The target is a transporter-associated domain-containing protein from Gemmatimonadota.

Target sequence: MVGQIYDEYDRPSGDSRPTPPAGTAPVITGSTPIREVNVAFGLELDEQDYTTIGGFLFGALGRLPKPGDQVAVKGALFEIVEMEGRRVGAVRVVRRAATGSEA

Starting minibinder sequence: SSKNDDDYGFDEEVIAFTAKIFKLPKSLIKVLAKEAGGDKDILKELIKNYFGDHPDKLNAASKFIDEKMAKKG

This is the structural model for those sequences.
Amino acid sequence: MVGQIYDEYDRPSGDSRPTPPAGTAPVITGSTPIREVNVAFGLELDEQDYTTIGGFLFGALGRLPKPGDQVAVKGALFEIVEMEGRRVGAVRVVRRAATGSEA
Amino acid sequence: SSKNDDDYGFDEEVIAFTAKIFKLPKSLIKVLAKEAGGDKDILKELIKNYFGDHPDKLNAASKFIDEKMAKKG
Repeated sequence: MVGQIYDEYDRPSGDSRPTPPAGTAPVITGSTPIREVNVAFGLELDEQDYTTIGGFLFGALGRLPKPGDQVAVKGALFEIVEMEGRRVGAVRVVRRAATGSEA
Repeated sequence: SSKNDDDYGFDEEVIAFTAKIFKLPKSLIKVLAKEAGGDKDILKELIKNYFGDHPDKLNAASKFIDEKMAKKG
């Protein structure tokens, strides 16, 4: 019975891996380069002073991000889904009409 | 105390230089400084986490942080 490390469920190492939600807004990592965010979502975020979407959101919030924080830009809403240590881990991107009410 | 405590254990020159290099408001750098709690290695990690895809700016900020944190006023 050597090597009988009891694993209750014999779980695959990736069973906690997030699956992108079907039929909902896409989720990206906070380390995603801003240029890739702009291309993927048709946005024009400033790429000069920030390198990643996490840095952009930090700058826009003016404080350390936390889950549930939201940043609206022209054409999208970003929501912080998850922190990874001291950095933004997951960001939800919602494509939407220009910010503000046009009614 | 002879220092402004809103720098959170870092020289004001560290805050000002980092803000200038990355073209950011000092208030953002102070947010990172507060999180770092006076630990220069944590401050460097935070700068890398949020502004880190500019190796030349990172190196300049890191060097300046090391130089100023080695001094005692």

All structures and binding outcomes described here are computed predictions, and none is an experimental measurement.

## Variant 1: I21V

What happens when I21V removes a methyl group from the binder's first helix?

Result: Predicted binding is essentially unchanged. Neither isoleucine nor valine makes steady contact with the target here, which probably explains the tolerance. The starting design remains the parent sequence, the best so far and the basis for the next substitutions.

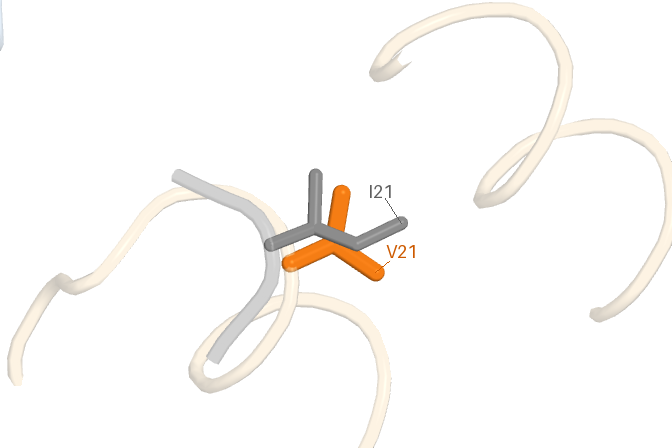
I21V, with no target residue near enough to draw; close-ups show old side chains in gray, new ones in orange and target residues in blue. In every panel, a dashed line is a polar contact in that particular model; the description keeps to bonds found in a majority of the models.

## Variant 2: L28I, I42T, L46A

How does the binder respond to L28I in helix 2, together with I42T and L46A in helix 3?

Result: The modelled interface deteriorates sharply. In the parent sequence, L28 rests against the target's F58, G59 and G62, while I42 and L46 lie against its R86. The variant cannot be placed reliably. Reshaping one hydrophobic side chain and shrinking two may remove too much support, though their effects cannot be separated.

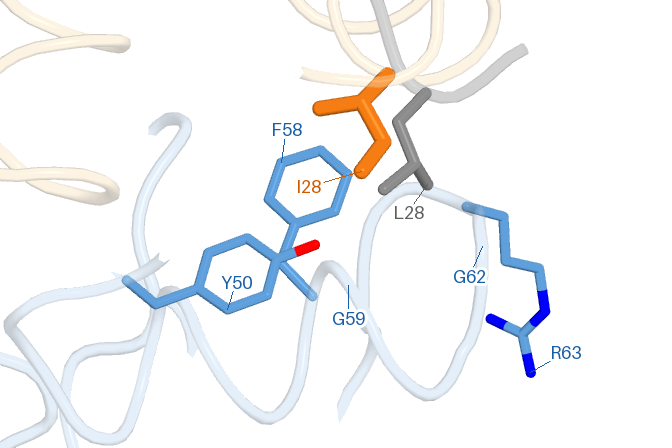
L28I beside target residues Y50, F58, G59, G62 and R63.

## Variant 3: L32M, N49Y, Y50S

Suppose helix 2 receives L32M and helix 3 receives N49Y and Y50S. What follows?

Result: A large predicted loss, with no dependable bound arrangement. Binder L32 originally touches target F58, and N49 touches target R87. Binder Y50 reaches the target's G54, G55, F58, L64, P65, R87 and V88, and hydrogen-bonds to the backbone of R86. Serine cannot fill that space, making it a likely, but unproven, culprit.

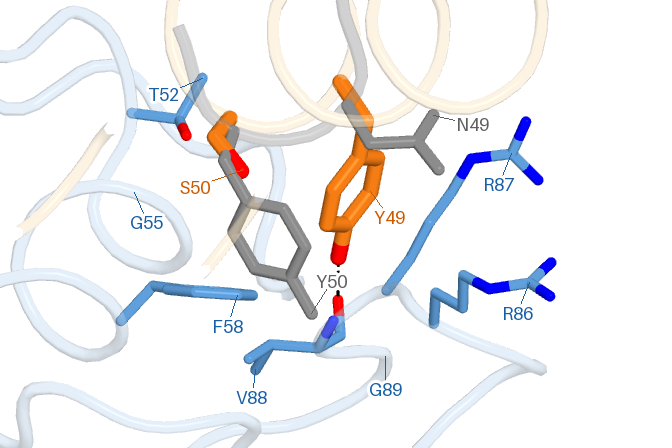
Y50S and N49Y with target residues including G55, F58, R86 and R87.

## Variant 4: L24K

What does L24K do in the loop before the binder's second helix?

Result: It is predicted to boost binding. Leucine simply leans on target Y50; lysine keeps that contact and adds a hydrogen bond to the backbone of target D49. Its long carbon chain and polar tip seem to suit a loop offering both a ring and backbone oxygens. Although binder L28 loses touch with target G59, and binder D53 with target T51, this variant becomes the parent sequence.

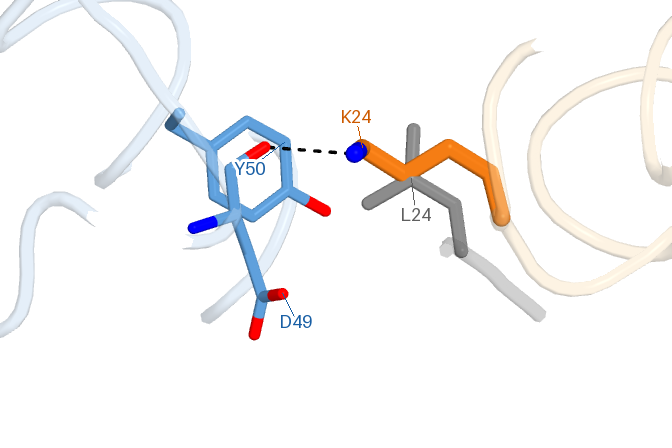
L24K next to target residues D49 and Y50.

## Variant 5: L28E, E45V, Y50T, G52Y

Where do L28E, E45V and Y50T lead when combined with G52Y, in the loop after helix 3?

Result: The variant is predicted to bind far more weakly, and its position is uncertain. It puts a charge where L28 meets target F58 and G62, removes the acid that pairs with target R86, and gives up the ring of binder Y50. It also enlarges G52, which only grazes target T51. Any of these could contribute.

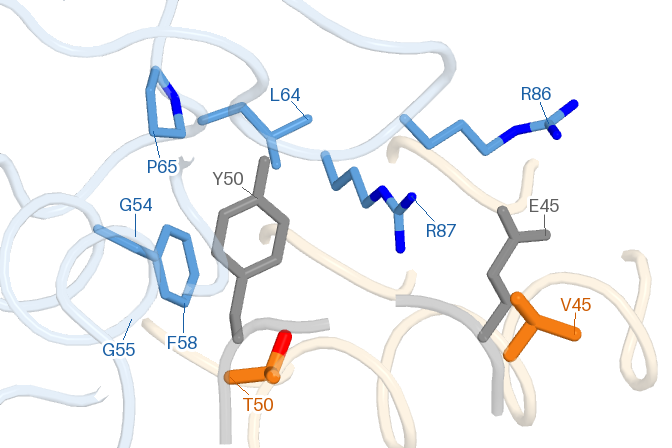
Y50T and E45V, superimposed on the parent pose, near target F58, L64, R86 and R87.

## Variant 6: L32E, E35A, Y50W

What comes of pairing Y50W with two helix 2 substitutions, L32E and E35A?

Result: Predicted binding drops steeply, and no reliable complex emerges. Glutamate replaces a leucine that covers target F58, and alanine shortens a side chain that reaches target L64. Tryptophan stays aromatic but may be too bulky for the tyrosine's site, a possibility this combination cannot settle.

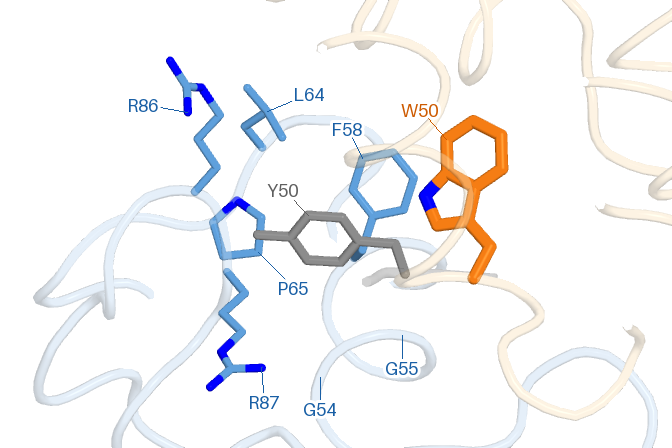
Y50W, overlaid on the parent pose, among target residues including G54, G55, F58 and L64.

## Variant 7: K24Y, E45D, L46M, F51L

How does K24Y fare alongside E45D, L46M and F51L in helix 3?

Result: The modelled interface deteriorates. Y24 loses lysine's contacts and only brushes target G55 and F58. The shorter D45 loses the salt bridge to target R86, and L51 keeps target F58 but releases target Y50. M46 adds target L64, binder E35 reaches target R86, and binder H54 meets target D49 and Y50, yet these additions apparently fail to compensate.

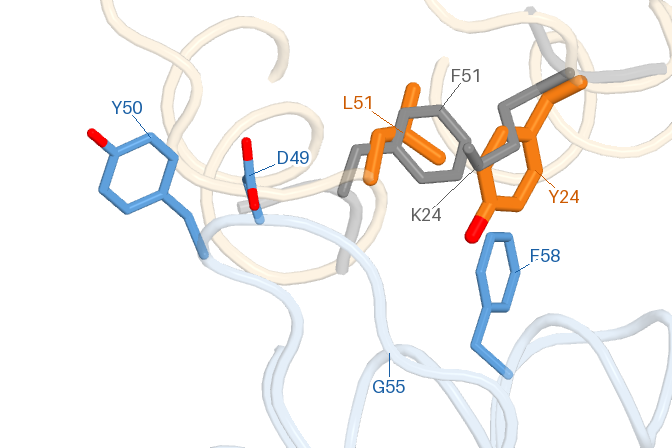
F51L and K24Y with target residues D49, Y50, G55 and F58.

## Variant 8: I42Y

What is the effect of placing an aromatic ring in helix 3 through I42Y alone?

Result: It is predicted to diminish binding. Both side chains lie against target R86, so the contacts do not explain the difference. Aromatic rings often pair well with arginine, but the compact isoleucine may fit this spot better.

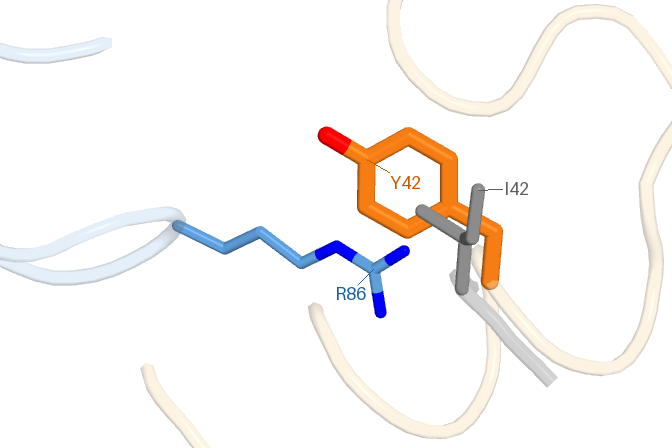
I42Y beside target R86.

## Variant 9: G52R

What if G52R alone changes the loop following helix 3?

Result: A large predicted loss. Glycine makes only glancing contact with target T51, yet with arginine the binder has no well-defined placement. Glycine can adopt backbone angles that other residues resist, so it may shape this loop, or there may be little room for a side chain. Either reading also fits G52Y in variant 5.

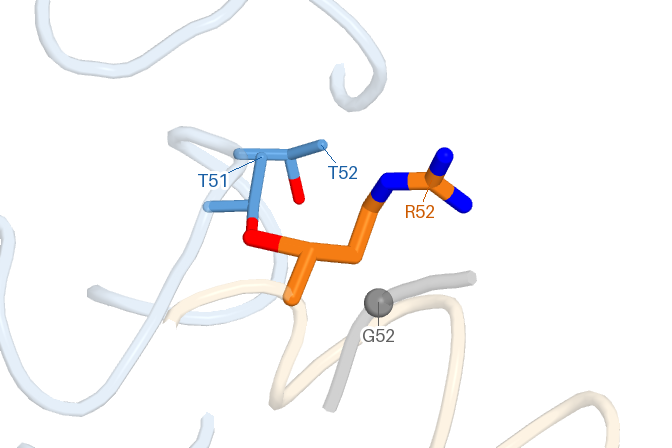
G52R near target residues T51 and T52.

## Variant 10: L32V, E35W, I42E, E45S

What happens with L32V and E35W in helix 2, plus I42E and E45S in helix 3?

Result: These substitutions are predicted to diminish binding greatly. V32 still touches target F58, and W35 reaches target R86 as well as L64. The salt bridge to R86 moves from binder position 45 to 42, leaving S45 without a steady partner. The contacts hardly account for so large a loss; evidently a salt bridge somewhere on R86 is not enough.

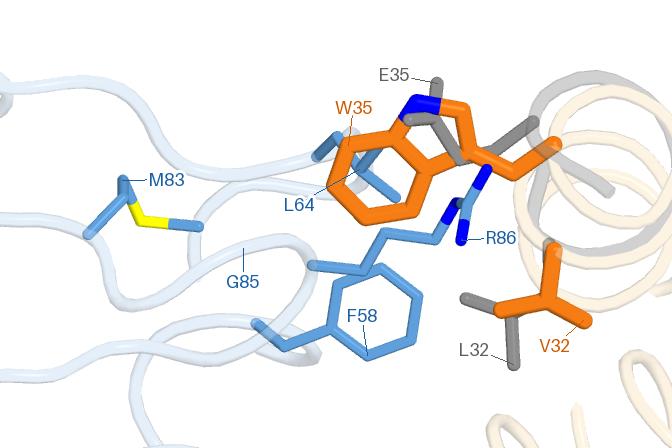
E35W and L32V with target residues including F58, L64 and R86.

## Variant 11: Y50L

How does the binder behave with Y50L as its only substitution?

Result: It is predicted to bind much more weakly, with no trustworthy pose. Here the loss belongs to position 50 alone. Leucine is hydrophobic, but it probably cannot match the reach and flat face of a ring lying among the target's G54, G55, F58, L64 and P65.

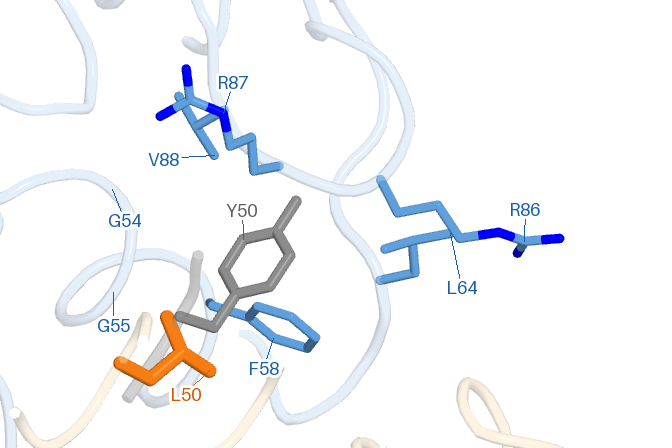
Y50L among target residues including G54, G55, F58 and L64.

## Variant 12: Y50D

And if the same binder position takes a small acid, Y50D?

Result: The modelled interface deteriorates severely, leaving the binding mode unresolved. Target R86 and R87 might look like partners for aspartate, but the tyrosine's hydrogen bond goes to the backbone, and much of its surroundings is nonpolar. A short, charged side chain would probably leave the site unfilled and be costly to bury.

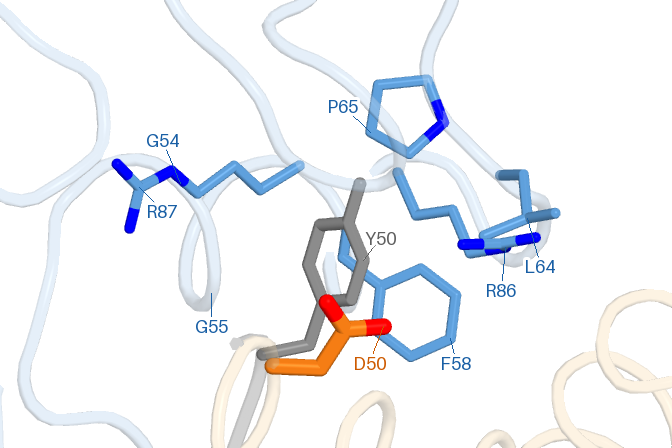
Y50D, superimposed on the parent pose, with target F58, L64, R86 and R87 among its neighbours.

## Variant 13: K24W, L28F, N49K, H54L

What do the loop substitutions K24W and H54L bring when joined by L28F and N49K in the helices?

Result: Another large predicted loss, without a dependable structure for the complex. Tryptophan replaces the lysine bonded to target D49, phenylalanine may crowd target F58 and G62, and K49 brings positive charge near target R87. Binder H54 has no steady contact to lose at this stage. No single substitution can be blamed.

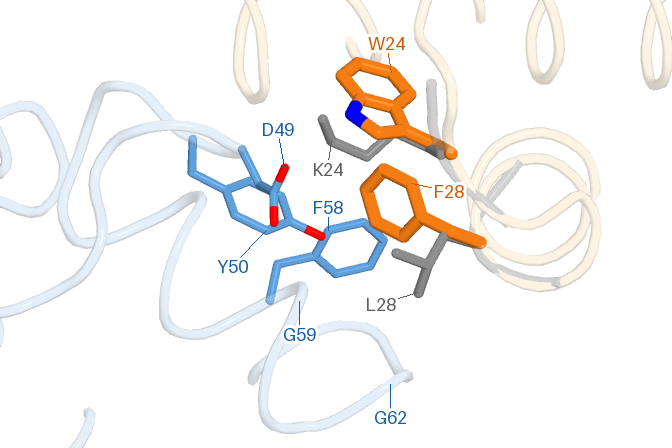
L28F and K24W, overlaid on the parent pose, near target D49, Y50, F58 and G62.

## Variant 14: L32I, E45R, L46M, F51L

How do L46M and F51L perform in different company, with L32I and E45R?

Result: Much weaker binding is predicted. I32 keeps target F58, M46 touches target L64 and R86, and binder Y50 gains packing against R86. However, L51 only skims target D49 and F58, and R45 has no steady contact. Replacing the acidic partner of target R86 with a like charge plausibly contributes, as may the lost phenylalanine ring.

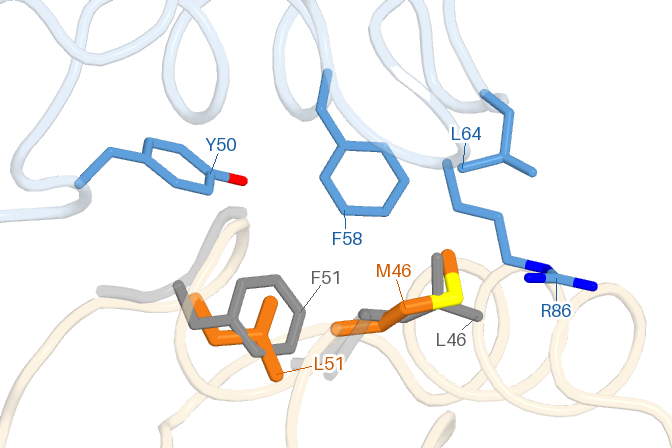
F51L and L46M with target residues Y50, F58, L64 and R86.

## Variant 15: Y50F

What happens when Y50F removes just the hydroxyl group from the binder's tyrosine?

Result: Predicted binding holds about level, and the parent sequence is retained. Phenylalanine keeps target G55, F58, L64 and P65, while losing G54, R87, V88 and the hydrogen bond to the R86 backbone. Binder N49 now bonds to that backbone, perhaps compensating. Set beside leucine and aspartate, this suggests that the ring matters more than the hydroxyl.

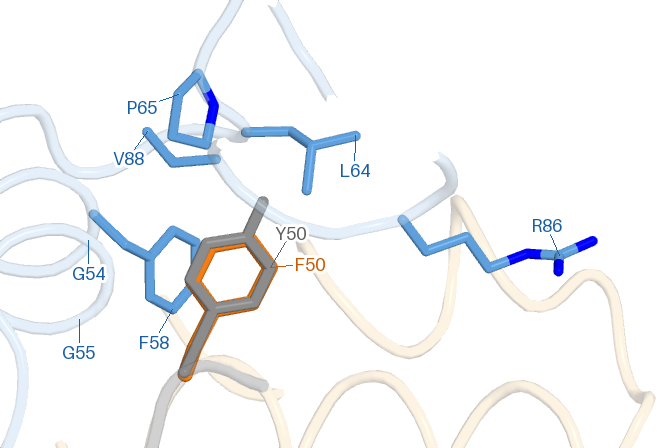
Y50F among target residues including G55, F58, L64, P65 and R86.

## Variant 16: D5P, V31I, K68V

What is the outcome of D5P in the opening loop, V31I in helix 2 and K68V in helix 4?

Result: The variant is predicted to bind more tightly and becomes the parent sequence. Only binder position 31 steadily touches the target, meeting F58, R63 and L64 both before and after. Isoleucine's extra methyl group may fill that patch more snugly, but indirect effects from P5 or V68 are also possible.

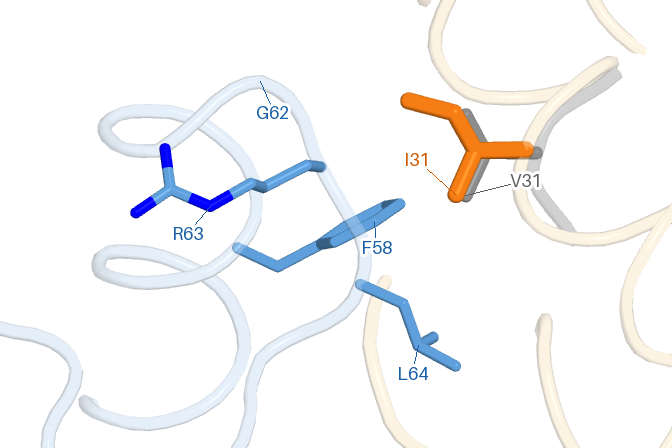
V31I against target residues F58, G62, R63 and L64.

## Variant 17: K24R, I29V, H54D, A61V

What follows from K24R and H54D in the loops, with I29V in helix 2 and A61V in helix 4?

Result: The modelled interface improves, and all four substitutions enter the parent sequence. R24 trades lysine's contacts with target D49 and Y50 for a hydrogen bond to target T51. Binder D54 now rests on target Y50, while F51 lets go of it. V29 and V61 make no steady target contact. The rearranged loop contacts may explain the gain, though no substitution is isolated.

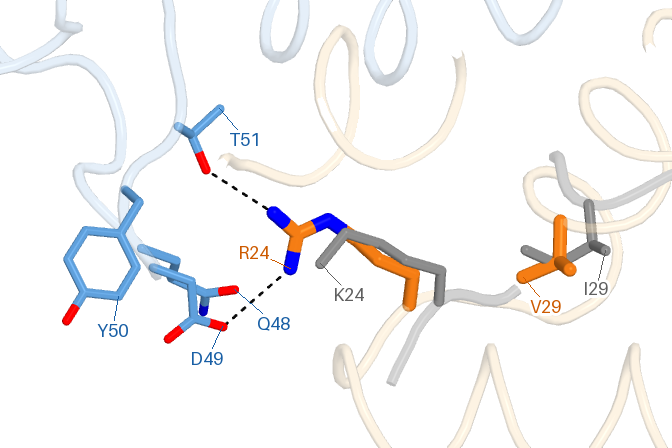
K24R and I29V with target residues Q48, D49, Y50 and T51.

## Variant 18: E45D, Y50A, D54Q

How does this parent sequence respond to E45D and Y50A in helix 3, with D54Q in the following loop?

Result: A large predicted loss, and the binder cannot be positioned with confidence. Alanine removes the ring that lies against target G54, F58, L64 and P65, probably the main cause given the single substitutions there. Shortening E45 may also break its salt bridge to target R86, and Q54 alters the residue touching target Y50.

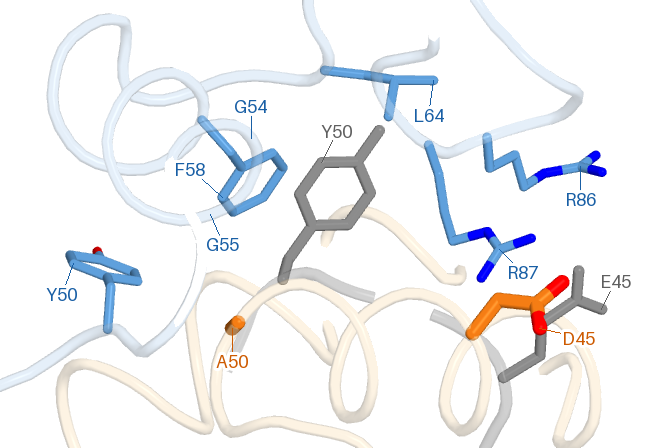
Y50A and E45D with target residues including G54, F58, L64 and R86.

## The final design

The best design overall is variant 17, which carries D5P, L24R, I29V, V31I, H54D, A61V and K68V relative to the start. It is predicted to bind far more tightly than the starting design, and its interface is modelled with confidence.

Final sequence: SSKNPDDYGFDEEVIAFTAKIFKRPKSLVKILAKEAGGDKDILKELIKNYFGDDPDKLNAVSKFIDEVMAKKG

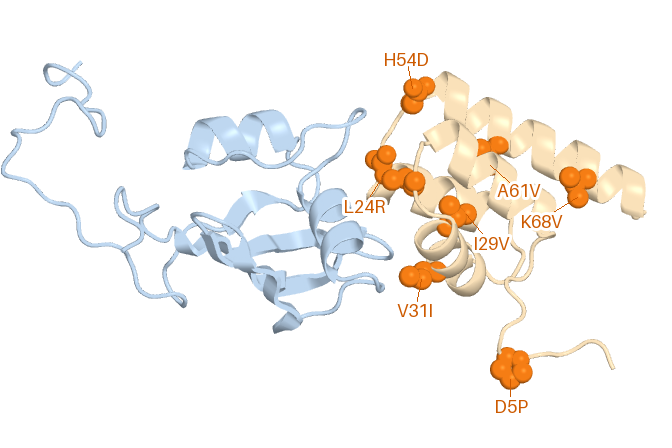
The final complex, with the target in pale blue, the binder in pale orange and side chains that differ from the start as orange spheres.

## What this target wants from a binder

The predictions favor tyrosine or phenylalanine at binder position 50, set against the target's F58, L64 and P65 and its helical glycines. Hydrophobic binder residues L28, I31, L32 and F51 surround target F58. Target R86 is held by I42 and L46, a salt bridge from E45, and backbone hydrogen bonds from N49 and Y50. At binder position 24, the predictions favor a long, flexible hydrogen-bond donor, lysine or arginine, facing the target loop from D49 to T51.

The clearest things to avoid are leucine or aspartate at binder position 50, arginine in place of G52, and tyrosine at 42, each predicted to weaken binding on its own. Replacing E45 or F51, altering L28 or L32, and putting an aromatic residue at 24 also accompany predicted losses, but only in combinations, so those cautions are less certain.